# Fitting an antibody Fv to a Parcubacteria nucleotidyl transferase domain

This site asks one antibody to satisfy two kinds of chemistry: a helix rich in acidic side chains, with lysines among them, and neighbouring strands and loops that offer aromatic rings and prolines. The target is a polymerase nucleotidyl transferase domain-containing protein from the Parcubacteria group. All structures and binding effects here come from computation, not laboratory testing.

Target sequence: MTLEELKYKTESVFDKYPIKYAGVFGSFARGEEKSDSDVDIMIDYYRPFSLLDLIGLENNLKDLLQKKVDVVTENGASKYMKPNMLRDLKVFYGSR

Starting Fv: VH: EVQLQQSGPELVQPGASVKISCKTSGYTFTLFNMHWVKQSHGKSLEWIGGIRTHNGDTSYKQSFKDKATLTVDKSSSTAYMELNSLTSEDSAVYYCATDLRPYWGQGTLVTVSA VL: DILLTQSPAILSVSPGERVSFSCRASQSIGIRLHWFQQRINGSPRLLIEYASSLASGIPSRFSGSGSGTDFTLTINSVESEDIADYYCQQPNPLTWTFGSGTKLEIK

Structure prediction before any mutation:
Amino acid sequence: MTLEELKYKTESVFDKYPIKYAGVFGSFARGEEKSDSDVDIMIDYYRPFSLLDLIGLENNLKDLLQKKVDVVTENGASKYMKPNMLRDLKVFYGSR
Amino acid sequence: EVQLQQSGPELVQPGASVKISCKTSGYTFTLFNMHWVKQSHGKSLEWIGGIRTHNGDTSYKQSFKDKATLTVDKSSSTAYMELNSLTSEDSAVYYCATDLRPYWGQGTLVTVSA
Amino acid sequence: DILLTQSPAILSVSPGERVSFSCRASQSIGIRLHWFQQRINGSPRLLIEYASSLASGIPSRFSGSGSGTDFTLTINSVESEDIADYYCQQPNPLTWTFGSGTKLEIK
């Protein structure tokens, strides 16, 4: 699945929420994904945006993609991992 | 920086066609859809259609379905709109805009005169 | 199809006054509504995203509110540079809808 295909499949889900941007990181962003690899997505958002919204977004993406999907917020990313996540980040929705 | 640079103004005769270009830079062209908007002098903004830049899929407002044709050239990161069978009602400024907010082209004036 | 109705067509106010622009959607669109400013001979400029989020570089005198079907753009103290047309927009993937616009005039 290409990044363009990911955007095409998921943009209607992201459009349901006040998402500033969405990007991939991890193995998908580096082109190292396997068929059973997680899809790792970083987002930022406009308020209001609750934990329930985040969970709902993630569940909608999992159902749509039929894959394991991990969604992290930029502010919620581990300080030790965030530099690596941002280095690999490929934005496919909105603008960072 | 993101830029959308449109082709220059067009003065054309009724019945002719015109093809407007929208050259992009500063972002990955194939990740974001392109939209085209018409604005006649003193009138509101009117959406014409959109194109998925990675595969060429299009959606048109019904009133433009037989008037406008949207295409892309991925190798040059350029979107195009062709307007056919021009009449005086087609005289307007035409904008390209990404779904990457808030980026709009500068507009292209098309003038149709006898 | 979603229709956006803007009212009034023209607003005339004095400098320093508070002014509000109305946009009404034909069905609920949540907070998925943007506001644009267009000055004479200019391209549209994004003011407000998602009903209430101020876009980058936009003065704080602009604000947005509303959800569902009723949305408001407000300028709390109008300046002469605010003379423009104002549009609401509902963006969907590959489908956009614009309101008819409201013209702001300064007395």

Numbering is sequential along each chain. Binder residues are marked heavy or light; all others belong to the target. Each candidate is built on and compared with the incumbent, the best design so far.

Initially, the heavy chain meets the helix from Leu3 to Glu11 and the strand residues Phe92 and Tyr93. The light chain covers Asp15, Pro18 and Tyr46.

## 1. Heavy 32 and 54

The binder is altered by swapping heavy phenylalanine 32 to serine and heavy histidine 54 to phenylalanine. Its predicted grip stays about as it was, so the incumbent remains.

Serine gives up the ring's contact with Phe92 and Tyr93 and only grazes Lys7. Heavy Phe54 lies against Glu4 and Tyr8, as histidine did. Heavy Asp99 also loses its salt bridge to Lys7, and heavy Leu100 leaves Ser95. The contacts do not explain why these losses cost so little.

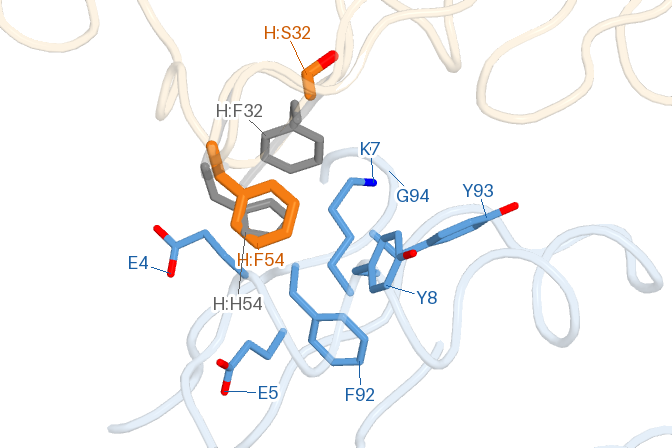
Heavy phenylalanine 32 to serine and histidine 54 to phenylalanine near Glu4, Tyr8, Phe92 and Tyr93, with old side chains gray, new ones orange and target residues blue. Dashes in these pictures mark polar contacts in a single prediction; only those that persist from model to model count as bonds in the text.

## 2. Heavy 52

The predicted affinity conferred by heavy arginine 52 to valine trails the incumbent's.

In this CDR-H2 position, arginine rests against Tyr8 and forms a salt bridge with Glu11. The candidate cannot be placed reliably, but valine presumably lacks both the reach and the charge required.

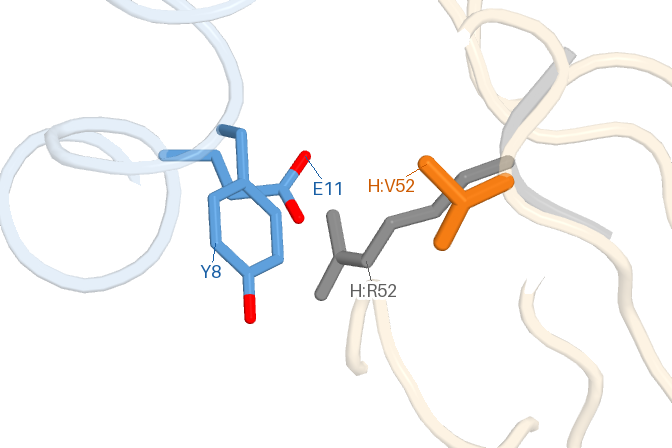
Heavy arginine 52 to valine, overlaid on the earlier pose beside Tyr8 and Glu11.

## 3. Heavy 100 and light 92

Swapping heavy leucine 100 to proline and light asparagine 92 to tyrosine is expected to lower affinity greatly.

The leucine contacts Ser95 and the asparagine brushes Asp15; the candidate has no dependable bound model. Proline may distort CDR-H3, or tyrosine may crowd CDR-L3, but the pairing leaves the cause open.

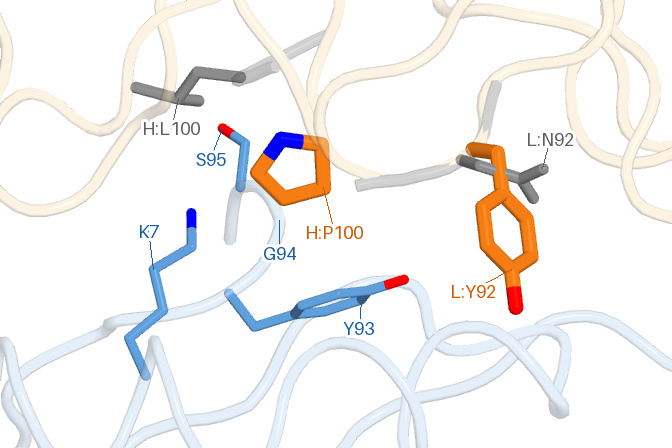
Heavy leucine 100 to proline and light asparagine 92 to tyrosine, overlaid on the earlier pose near Lys7, Tyr93 and Ser95.

## 4. Light 92

With light asparagine 92 changed to leucine, the modelled grip is essentially unchanged, and the swap is dropped.

The faint contact with Asp15 disappears and leucine finds no lasting partner, suggesting that asparagine contributes little here.

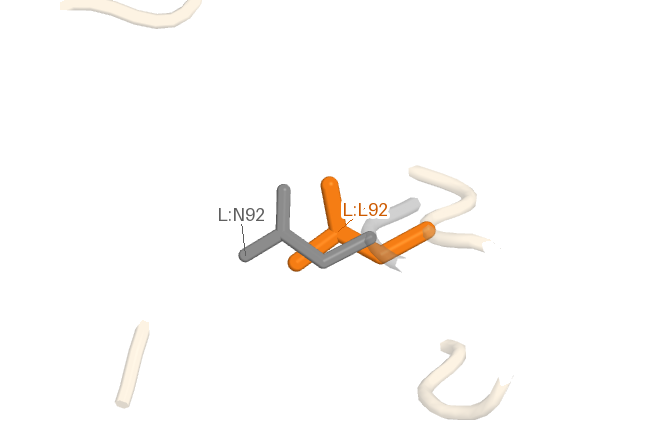
Light asparagine 92 to leucine, with no target residue close enough to draw.

## 5. Heavy 54 and light 31

The computed affinity from heavy histidine 54 to tyrosine with light isoleucine 31 to phenylalanine falls below the incumbent's.

The original residues sit against Glu4 and Tyr8, and against Pro18, respectively. Either larger replacement could crowd its site, though the candidate's placement is too uncertain to tell.

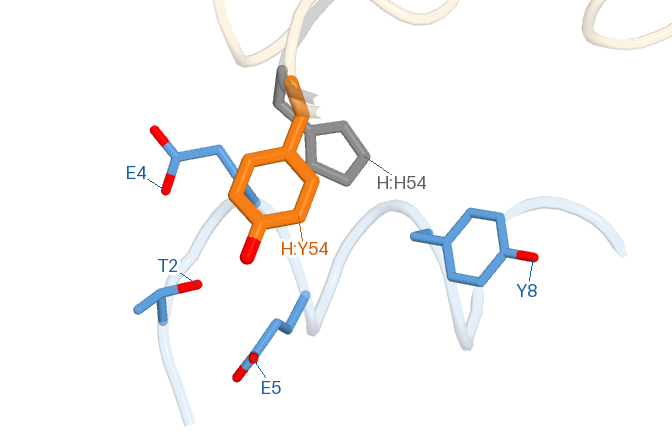
Heavy histidine 54 to tyrosine near Glu4, Glu5 and Tyr8.

## 6. Heavy 32

Heavy phenylalanine 32 to histidine is expected to reduce affinity sharply.

This CDR-H1 ring normally nestles against Phe92 and Tyr93, and no trustworthy complex emerges with histidine. Since candidate 1 tolerates serine, losing phenylalanine is not the whole explanation. A bulky polar ring may suit this aromatic patch less than a small residue that stays clear.

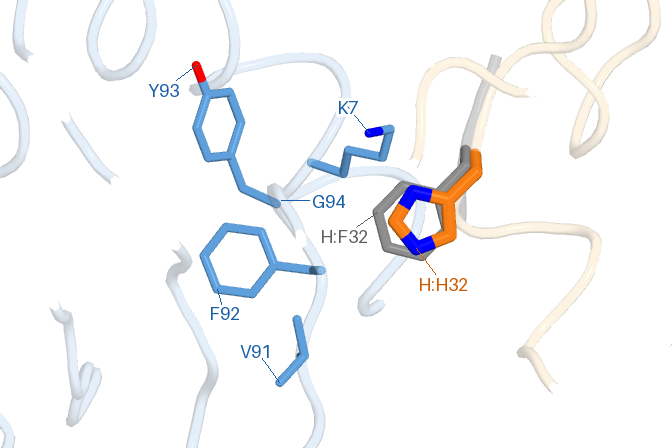
Heavy phenylalanine 32 to histidine near Lys7, Phe92 and Tyr93.

## 7. Heavy 28 and 54

The binder takes heavy threonine 28 to isoleucine and heavy histidine 54 to phenylalanine. Its predicted hold is much the same, and neither swap is kept.

Heavy 28 has no lasting target contact in either form. At heavy 54, phenylalanine again reproduces histidine's contacts with Glu4 and Tyr8, so either ring seems adequate.

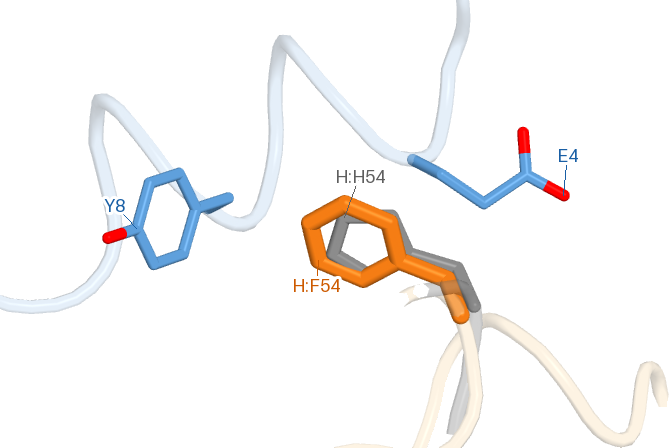
Heavy histidine 54 to phenylalanine beside Glu4 and Tyr8.

## 8. Heavy 103

The predicted affinity with heavy tyrosine 103 to leucine roughly equals that of the incumbent, which stays.

Neither side chain engages the target consistently, which probably explains the indifference at this end of CDR-H3.

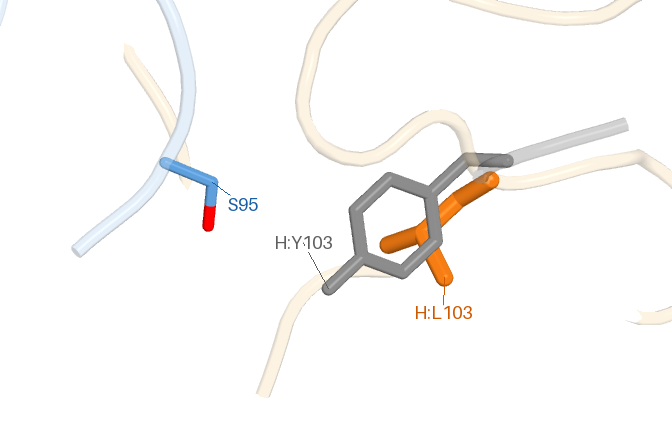
Heavy tyrosine 103 to leucine near Ser95.

## 9. Light 92

Light asparagine 92 to serine is expected to raise affinity, and this candidate becomes the incumbent.

Both residues merely skim Asp15, so the contacts do not account for the gain. A small polar side chain may suit the loop's shape.

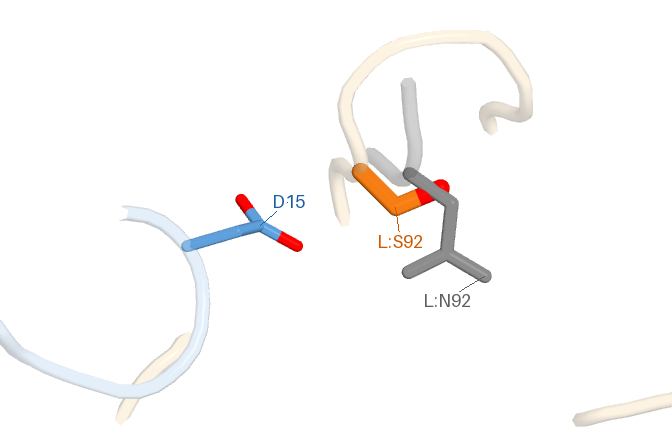
Light asparagine 92 to serine near Asp15.

## 10. Heavy 53 and light 93

The binder is altered by heavy threonine 53 to proline and light proline 93 to serine. Its modelled grip tightens, and both swaps carry forward.

Light Pro93 lay against Glu11 and Asp15 but could not donate a hydrogen bond. Serine keeps the Glu11 contact and hydrogen-bonds to Asp15 through both backbone and side chain. Light Ile31 also gains contact with Pro48. Heavy 53 stays off the target, although proline could stiffen CDR-H2. The new bonds are a plausible cause, but neither swap is tested alone.

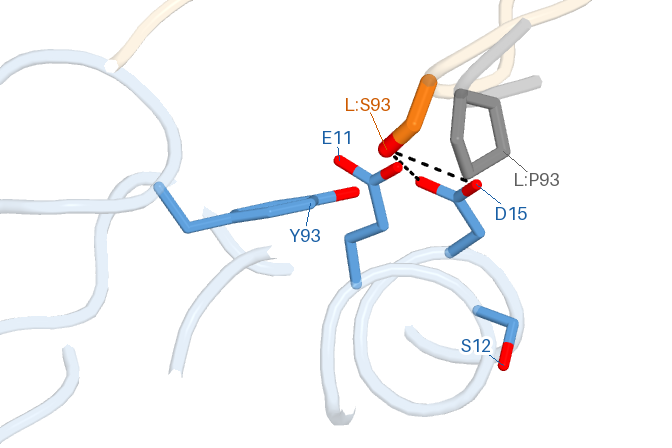
Light proline 93 to serine near Glu11, Ser12 and Asp15.

## 11. Heavy 54 and 101

The computed affinity conferred by heavy histidine 54 to phenylalanine and heavy arginine 101 to glutamate is about level with the incumbent's, so both are set aside.

Phenylalanine adds Glu5 to the Glu4 and Tyr8 contacts without evident benefit. Heavy 101 only brushes Ser95 with either charge, suggesting that it lies at a tolerant edge.

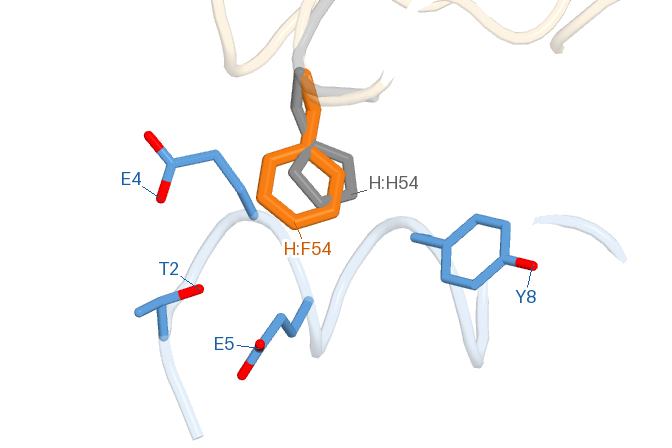
Heavy histidine 54 to phenylalanine near Glu4, Glu5 and Tyr8.

## 12. Light 92 and 93

Swapping light serine 92 to valine and light serine 93 to arginine is expected to lower affinity.

Valine drifts clear of Asp15. Arginine touches Glu11 and Ser12 and replaces serine's hydrogen bonds to Asp15 with a salt bridge. Meanwhile, heavy Asn33 loses its hydrogen bond to Glu11, heavy Asp99 its salt bridge to Lys7, and light Ile31 its contact with Pro48. The bulkier pair may shift the whole interface, outweighing the favorable charge.

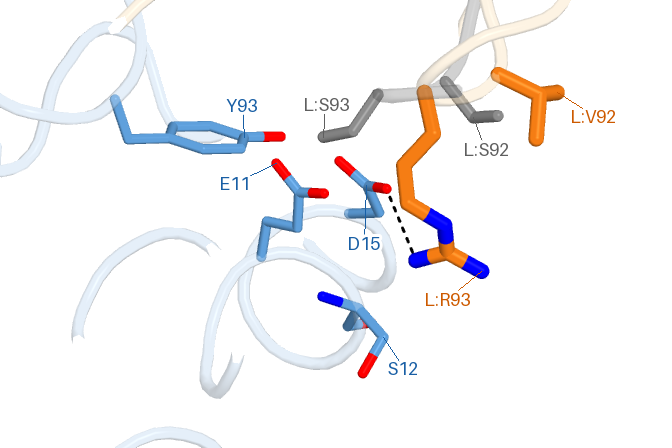
Light serine 92 to valine and serine 93 to arginine near Glu11, Ser12 and Asp15.

## 13. Heavy 55 and 99

The binder receives heavy asparagine 55 to proline and heavy aspartate 99 to glutamate. Its predicted grip strengthens, making this the new incumbent.

Proline settles against Tyr8, which asparagine only grazed; proline rings often sit well on aromatic faces. The longer glutamate preserves the Lys7 salt bridge, despite lying near the like-charged Glu11. Heavy Arg52 also fits more closely against Glu11. Either swap, or both, could supply the gain.

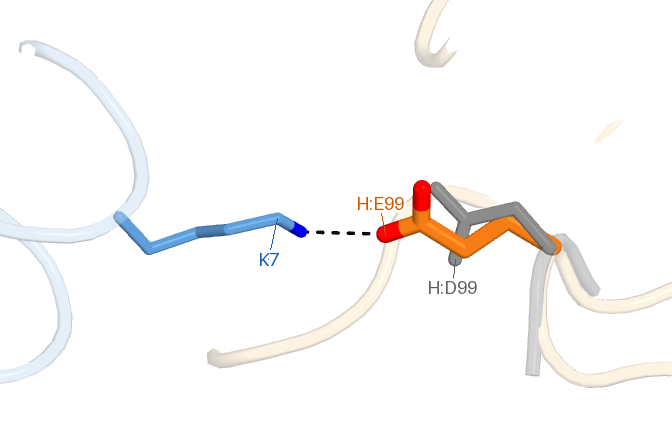
Heavy aspartate 99 to glutamate beside Lys7.

## 14. Heavy 32 and light 96

The predicted affinity with heavy phenylalanine 32 to serine and light tryptophan 96 to threonine trails far behind the incumbent's.

The ring against Phe92 and Tyr93 is removed, and no credible bound arrangement results. Light Trp96 has no persistent target contact but may support the loops. Candidate 1 tolerates this serine, so suspicion falls on the tryptophan swap or the combination, though the background also differs.

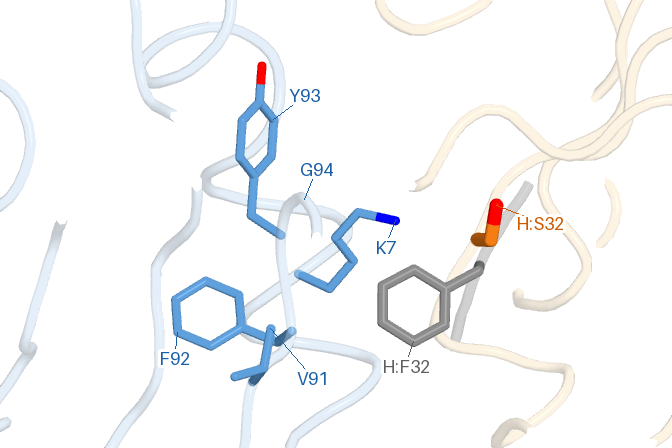
Heavy phenylalanine 32 to serine, overlaid on the earlier pose near Lys7, Phe92 and Tyr93.

## 15. Heavy 100 and 101

Heavy leucine 100 to valine with heavy arginine 101 to glutamate is expected to leave affinity about intact, and the incumbent stands.

Valine makes firmer contact with Gly94 and Ser95, and glutamate turns a glancing contact with Ser95 into a hydrogen bond. These contacts near the target's possibly mobile C-terminus seem to add little.

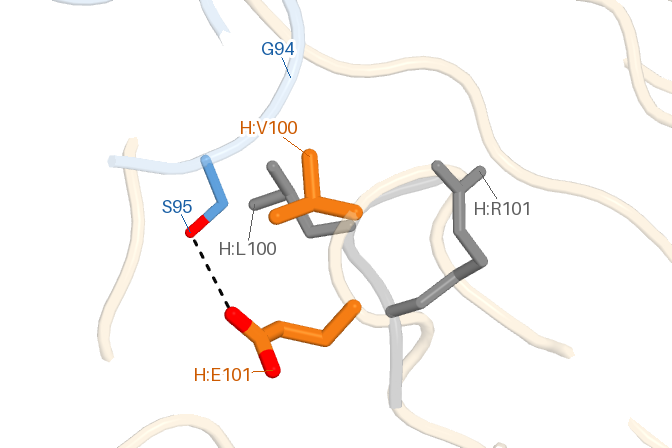
Heavy leucine 100 to valine and arginine 101 to glutamate beside Gly94 and Ser95.

## 16. Heavy 33

The binder is altered by heavy asparagine 33 to aspartate. Its modelled grip loosens drastically.

Asparagine hydrogen-bonds to Glu11. The candidate's placement is unresolved, but aspartate probably removes the donor and sets a negative charge against Glu11, with heavy Glu99 also nearby.

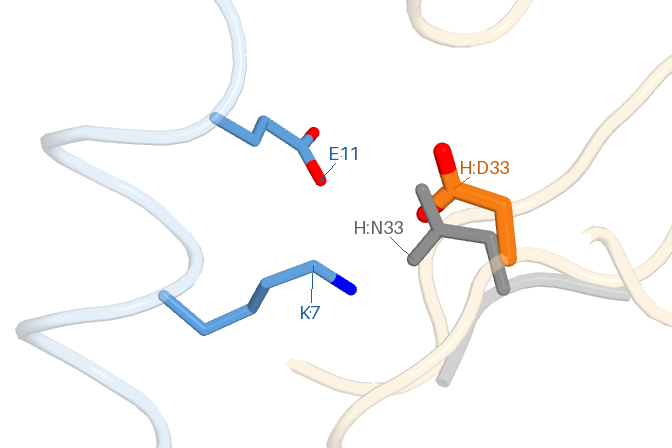
Heavy asparagine 33 to aspartate, overlaid on the earlier pose near Lys7 and Glu11.

## What the target asks of a binder

Candidate 13 is the best overall, with a confidently modelled interface and predicted binding far better than at the start. It carries heavy Pro53, Pro55 and Glu99, and light Ser92 and Ser93.

Final Fv: VH: EVQLQQSGPELVQPGASVKISCKTSGYTFTLFNMHWVKQSHGKSLEWIGGIRPHPGDTSYKQSFKDKATLTVDKSSSTAYMELNSLTSEDSAVYYCATELRPYWGQGTLVTVSA VL: DILLTQSPAILSVSPGERVSFSCRASQSIGIRLHWFQQRINGSPRLLIEYASSLASGIPSRFSGSGSGTDFTLTINSVESEDIADYYCQQPSSLTWTFGSGTKLEIK

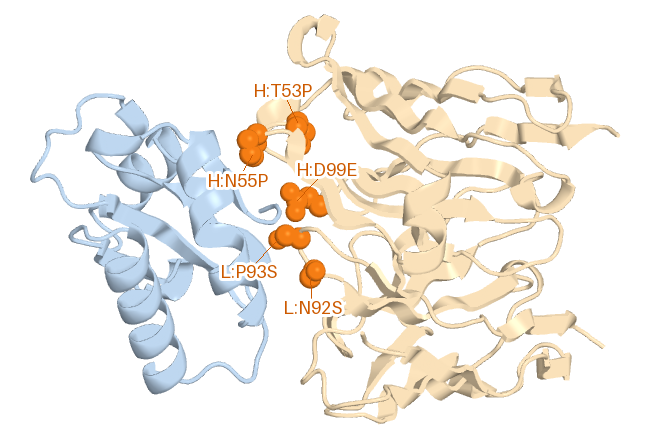
The final complex, with the target pale blue, the binder pale orange and side chains that differ from the start as orange spheres.

Along the helix, the predictions favor a long positive side chain at heavy 52 and a neutral donor at heavy 33 for Glu11, plus an acid at heavy 99 for Lys7. They also favor small polar residues at light 92 and 93, by Asp15, and proline at heavy 55 against Tyr8, although the swaps at light 93, heavy 55 and heavy 99 are never isolated.

Heavy Phe32 remains the safest partner for Phe92 and Tyr93, while heavy 54 accepts histidine or phenylalanine. Heavy Thr30 and Leu31 at the helix start, light Arg32 at Asp15 and Tyr17, and light Glu49, Tyr50 and Ser53 around Tyr46 persist in the models but are untested. Light Ile31 covers Pro18 and Pro48.

The predictions disfavor aspartate at heavy 33, histidine at heavy 32 and valine at heavy 52. Paired swaps also counsel caution with proline at heavy 100, added bulk at light 31 or 93, and loss of light Trp96. Extra contacts around Ser95 bring no clear predicted gain.